The target is a HEAT repeat domain-containing protein from Pseudomonas.

Target sequence: MFIKFDKFIEMFADKEYSSDYWSDVAIIRAYEMLDGFSDADWLELLAVVDSKSDFWVLRLCETLGDPDERALVVLLKVTSRHGNRAIYVALESIRSMISLGLDVSAYADEINAATERARQTTGKVSLLSTFQ

Starting minibinder sequence: MTPKERLKANIAEFRQLKIGYIREKAYIRKEAEEDGSITEEELERRLEEALEKYRAEFDELVVKFKREAAEDAAQ

Backbone model:
């Protein structure tokens, strides 16, 4: 499943904001692919996410937010990227997971570290920089 | 409704809210790209407004989910 998902996300990773087709149609298919992810698919995603473009990572973060520990691990890796344009989108997705009932107690130190990096990264752009 | 069925329904509601937010951001950015009269400052203001709306709707959704979970537990 991951190879199909990877190629699918790449089709929409051409710029910072998504197309009408992404939000109207394609993201539903991305959700369906993610619902079919095995543990191996999540491990493949985790292994390659650092090599992906910022726009690919932004589209990925838009598809994540369901309470799933495997997706949380991917998002935490996203928050560690250098020069990270997606950190606030990733944190918003993590916040969604928590609010939907995911137990994140084992990751508290990593979440706190990511939150601190976000504060330091965006001191110049308060609210809207979380979406750049 | 079972806890598993409720979680699945909650995820579906969350996904629909999120889709609406993503669509709104994309529309705002597309409009600014096509309309040269929209300044960068105005674009940022519109994106901030969309974020505030999304966060308010999300907070309401979370309150609803917590109420539903409490009602299930009382059954």

All structures and outcomes here are computed, with effects judged by scoring modelled interfaces rather than by experiment.

What happens when binder Arg55, on helix 2, is changed to Phe?

Prediction: The swap is predicted to be tolerated, and the starting design stays the best so far. Arg55 forms a salt bridge with target Glu92 but lies near the like charge of target Arg95. Phe rests against target Arg95 and Leu127, while binder Tyr21 and Lys25 engage target Glu92. These gains and losses may offset each other.

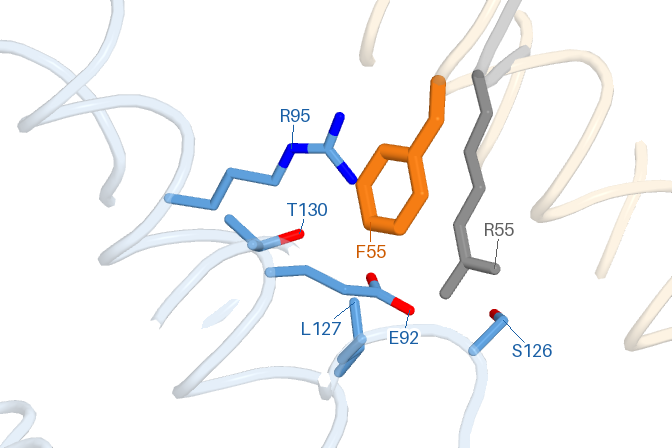
Binder Arg55 to Phe, with the old side chain in gray, the new one in orange, and target residues including Glu92, Arg95 and Leu127 in blue. Throughout, dashed lines are the polar contacts of just the one model drawn; only those that persist from model to model count as bonds in the text.

How does the binder fare with Arg29 to Leu, on helix 1?

Prediction: This mutant is level with the starting design by the score and is set aside. Both side chains lie against target Tyr17, suggesting that this contact does not need a positive charge.

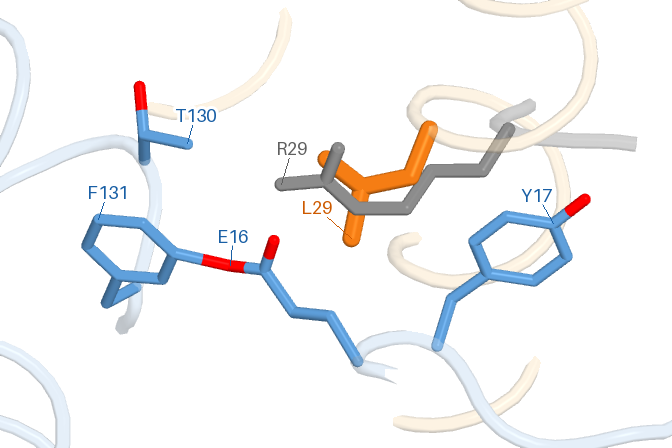
Binder Arg29 to Leu beside target Glu16 and Tyr17.

What is the effect of binder Arg15 to Trp, on helix 1?

Prediction: The mutant is predicted to bind far more weakly than the starting design. Arg15 touches target Tyr31 and forms salt bridges with target Asp35 and Asp66. Trp contacts target Ile27, Tyr31 and Thr63 and hydrogen-bonds to Asp66, but a neutral ring cannot form salt bridges. Binder Lys18 also loses its hydrogen bond to the backbone of target Cys61. Extra surface contact seems a poor substitute for charge here.

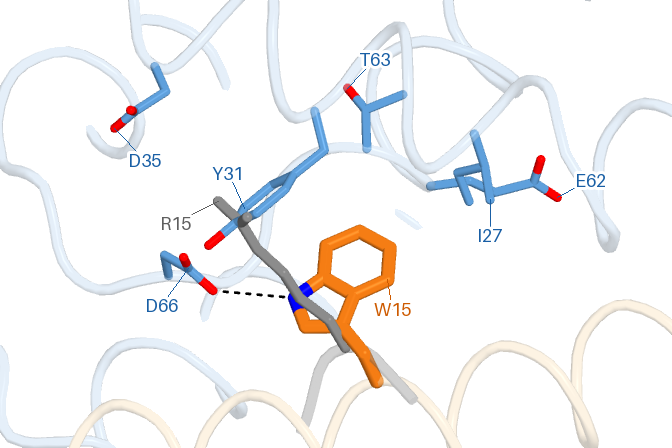
Binder Arg15 to Trp among target Ile27, Tyr31, Asp35, Thr63 and Asp66.

What follows from changing binder Glu52, on helix 2, to Leu?

Prediction: The modelled interaction is about the same, so the starting design remains. Neither side chain makes a lasting contact with the target, which probably leaves the added hydrophobic surface with little to do.

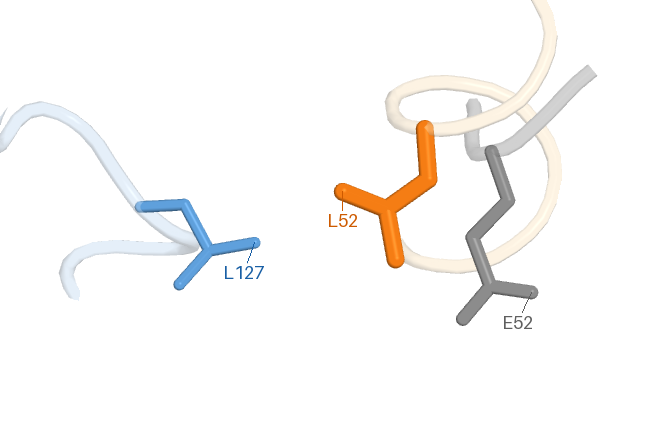
Binder Glu52 to Leu, shown with target Leu127.

How does binder Arg15 to Leu compare with the starting design?

Prediction: It is inferior by the score. Leu preserves the contact with target Tyr31 but gives up the salt bridges to target Asp35 and Asp66, and binder Lys18 again loses its bond to target Cys61. As with Trp, the likely cost is leaving an acidic patch without a positive partner.

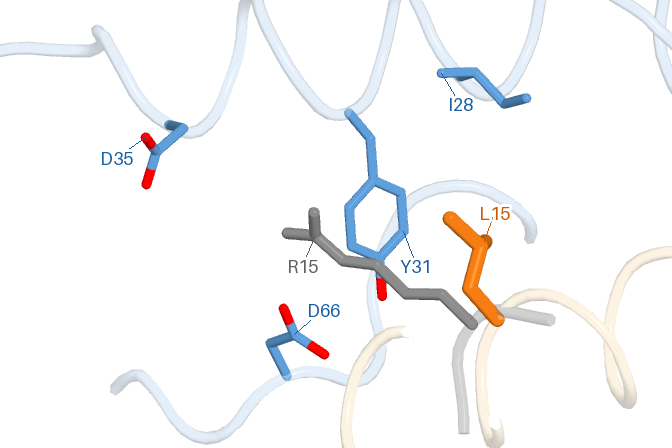
Binder Arg15 to Leu near target Tyr31, Asp35 and Asp66.

What does Thr39 to Ser, in the binder's loop, do?

Prediction: The swap is neutral by the score and is not kept. Neither Thr nor Ser engages the target, so removing a methyl group here would be expected to matter little.

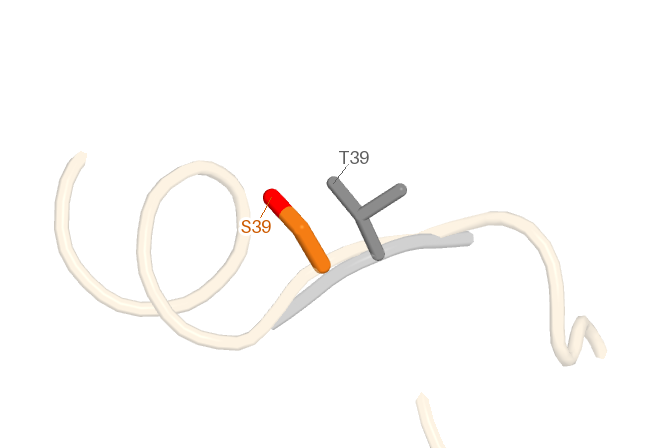
Binder Thr39 to Ser, with no target residue near enough to show.

How does the design respond to binder Arg55 to Lys?

Prediction: It is predicted to bind about as tightly as the starting design, which stays in place. Lys retains the charge but has no consistent target partner. Both the salt bridge to target Glu92 and the close approach to target Arg95 disappear, so lost attraction may be balanced by lost repulsion.

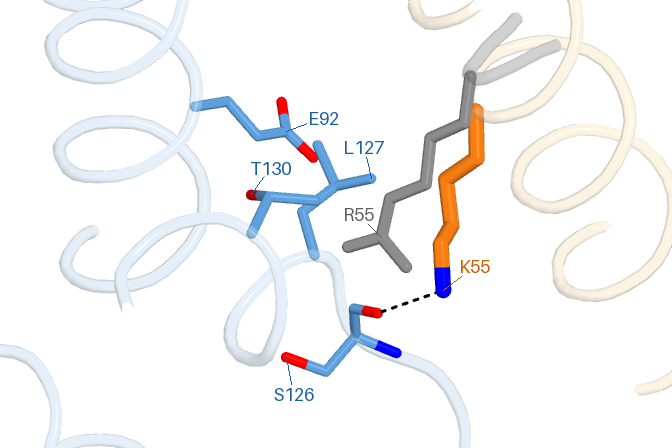
Binder Arg55 to Lys alongside target Glu92, Ser126, Leu127 and Thr130.

What happens when binder Phe58, on helix 2, is changed to Glu?

Prediction: The modelled interaction gets stronger, and this mutant becomes the best design so far. Phe lies against target Ser96 and Ser99, whereas Glu forms a salt bridge with target Arg95 and a hydrogen bond with Ser96. A carboxylate appears to suit this polar stretch of helix, despite the like charge of target Glu92 nearby. Elsewhere, binder Ile11 reaches target Leu100, and binder Phe14 trades target Gly65 for Ser99. Glu58 is carried forward.

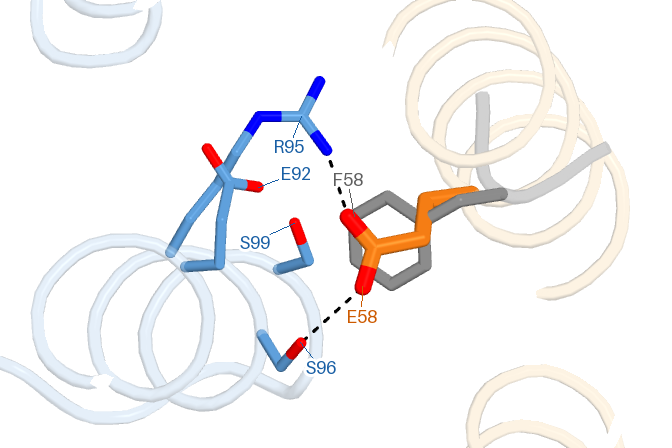
Binder Phe58 to Glu facing target Glu92, Arg95, Ser96 and Ser99.

With Glu58 in the binder, what is the effect of Ile11 to Trp, on helix 1?

Prediction: This swap is predicted to be damaging. Ile touches target Pro67 and Leu100, while Trp meets target Asp66 and Pro67 and no longer reaches Leu100. The bulky ring may fit this hydrophobic spot less well. New contacts from binder Tyr21 and Lys25 to target Glu92 do not make up the difference.

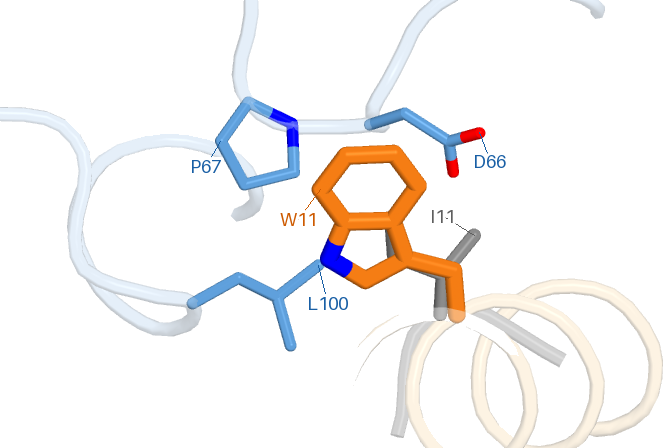
Binder Ile11 to Trp beside target Asp66, Pro67 and Leu100.

How does Arg15 to Leu fare in the binder carrying Glu58?

Prediction: The modelled interaction gets much weaker. Leu again keeps contact with target Tyr31 and forfeits the salt bridges to target Asp35 and Asp66. Binder Lys18 loses hydrogen bonds to target Cys61 and Ser93, though it gains a bond to the backbone of target Glu62. Arg15 may therefore both pair charges and help to seat its neighbour.

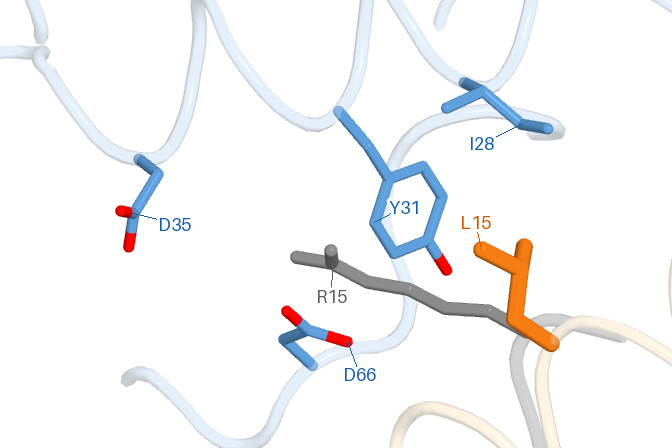
Binder Arg15 to Leu with target Ile28, Tyr31, Asp35 and Asp66.

What comes of changing binder Phe65, on helix 2, to Trp?

Prediction: By the score, the mutant roughly matches the best design so far, and it is not adopted. Either ring leans on target Leu100, and the larger one finds no further partner.

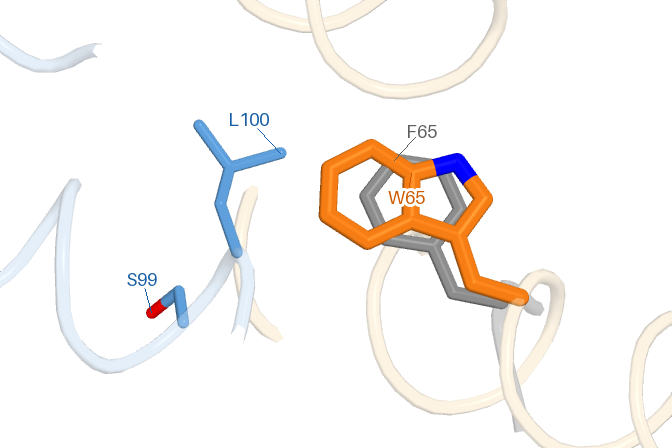
Binder Phe65 to Trp near target Ser99 and Leu100.

What does binder Glu48 to Asp, on helix 2, do?

Prediction: The shorter acid is predicted to be tolerated, and Glu48 stays. A contact with target Leu127 gives way to a hydrogen bond with target Ser126, apparently an even exchange.

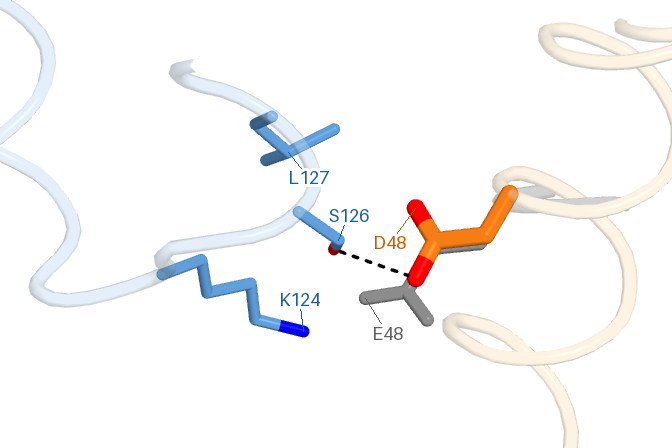
Binder Glu48 to Asp alongside target Lys124, Ser126 and Leu127.

How does binder Asp59 to Leu, on helix 2, compare with the best design so far?

Prediction: Computed binding is essentially unchanged, and the swap is left out. Asp59 forms a salt bridge with target Arg95, while Leu makes no lasting target contact. Binder Glu58 still pairs with that arginine, which may explain why the loss costs so little.

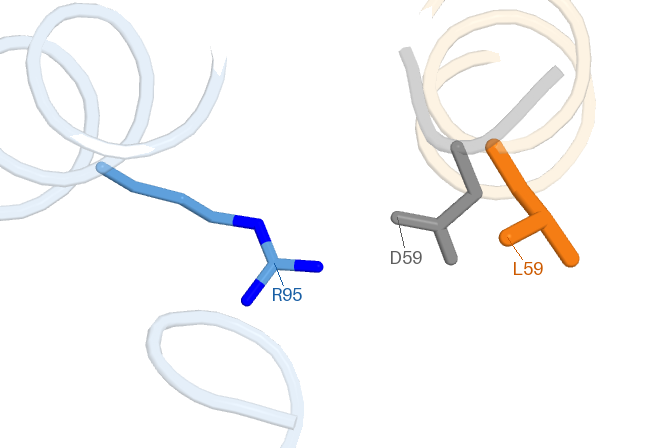
Binder Asp59 to Leu, shown with target Arg95.

What is the effect of binder Val62 to Thr, on helix 2?

Prediction: The modelled interaction holds steady, and Val62 is retained. These similarly shaped side chains both touch target Ser99, and the added hydroxyl brings no evident benefit.

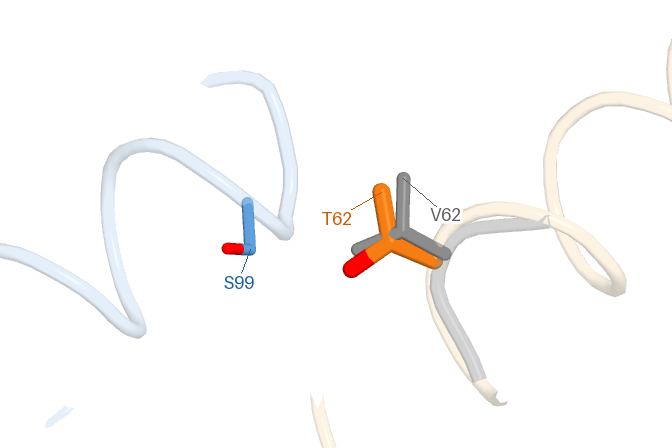
Binder Val62 to Thr beside target Ser99.

What happens when binder Ile22, on helix 1, is changed to Lys?

Prediction: The mutant is far inferior by the score to the best design so far. Ile sits against target Glu62. Lys touches target Glu62 and Ile27 but forms no salt bridge, and binder Lys18 loses its contact with target Glu62 and its hydrogen bonds to target Cys61 and Ser93. A new positive charge one helical turn from Lys18 plausibly pushes it out of position.

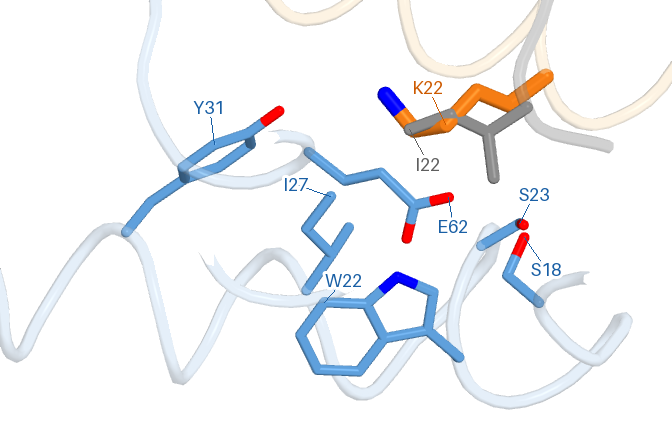
Binder Ile22 to Lys among target Trp22, Ser23, Ile27 and Glu62.

How does Arg55 to Phe fare in the binder carrying Glu58?

Prediction: This mutant is predicted to bind more tightly and becomes the best design so far, so Phe55 is carried forward. Here Arg55 pairs with target Glu92, touches target Leu127 and hydrogen-bonds to target Thr130 and the backbone of Ser126 and Leu127, but it also presses against the like-charged target Arg95. Phe gives up the polar bonds and lies along target Glu92 and Arg95. Binder Tyr21 gains a hydrogen bond, and binder Lys25 a salt bridge, to target Glu92.

Relieving repulsion while Glu92 finds other partners may account for the gain. The same swap is neutral in the starting design, where it also recruits Tyr21 and Lys25, so the benefit seems to depend on Glu58 in a way the contacts do not fully explain.

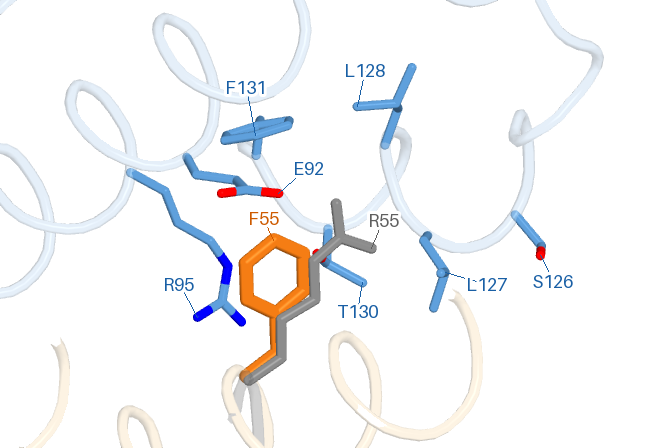
Binder Arg55 to Phe with target Glu92, Arg95, Ser126, Leu127 and Thr130.

With Phe55 and Glu58 in the binder, what does Ala26 to Ser, on helix 1, do?

Prediction: The swap makes no clear difference to the score and is not kept. Ser maintains the contact that Ala makes with target Tyr17 and adds hydrogen bonds to the backbone and side chain of target Ser18. These may merely replace bonds to water.

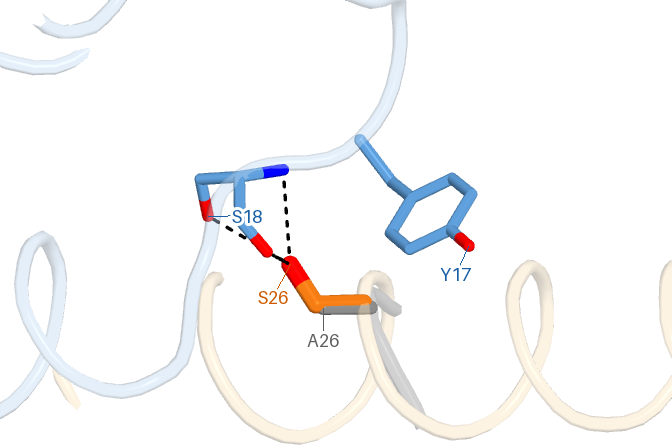
Binder Ala26 to Ser beside target Tyr17 and Ser18.

The best design overall combines Phe58 to Glu with Arg55 to Phe. It is far superior to the starting design by the score, and its interface is modelled with confidence.

Final binder sequence: MTPKERLKANIAEFRQLKIGYIREKAYIRKEAEEDGSITEEELERRLEEALEKYFAEEDELVVKFKREAAEDAAQ

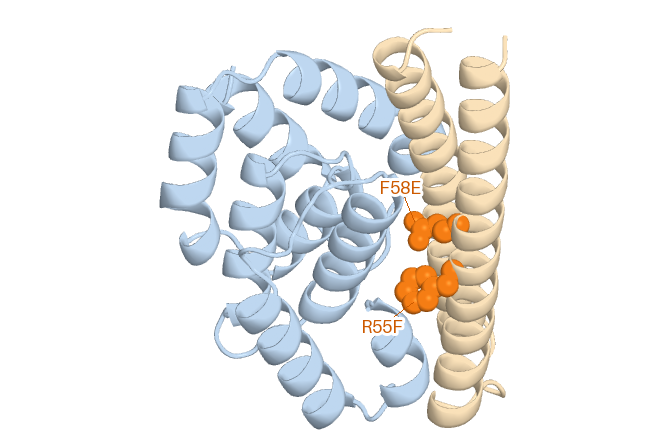
The final complex, with the target in pale blue, the binder in pale orange, and the changed binder side chains Phe55 and Glu58 as orange spheres.

On binder helix 1, the predictions favor Arg15 to pair with target Asp35 and Asp66, a moderately sized hydrophobic Ile11 against target Pro67 and Leu100, and an uncharged Ile22 against target Glu62. Binder Lys18, which bonds to target Ser93 and the backbone of Cys61 and Leu64, also appears important, although the evidence is indirect. Farther along, binder positions 26, 29, 30 and 33 surround target Tyr17, and Ser26 or Leu29 is tolerated there.

On binder helix 2, they favor an acid at position 58 for target Arg95 and Ser96 and, with that in place, a neutral aromatic Phe55, leaving target Glu92 to binder Tyr21 and Lys25. The swaps tried at binder positions 39, 48, 52, 59, 62 and 65 make little difference. The predictions argue against removing the binder's positive charge at 15, enlarging 11 to Trp, or placing Lys at 22.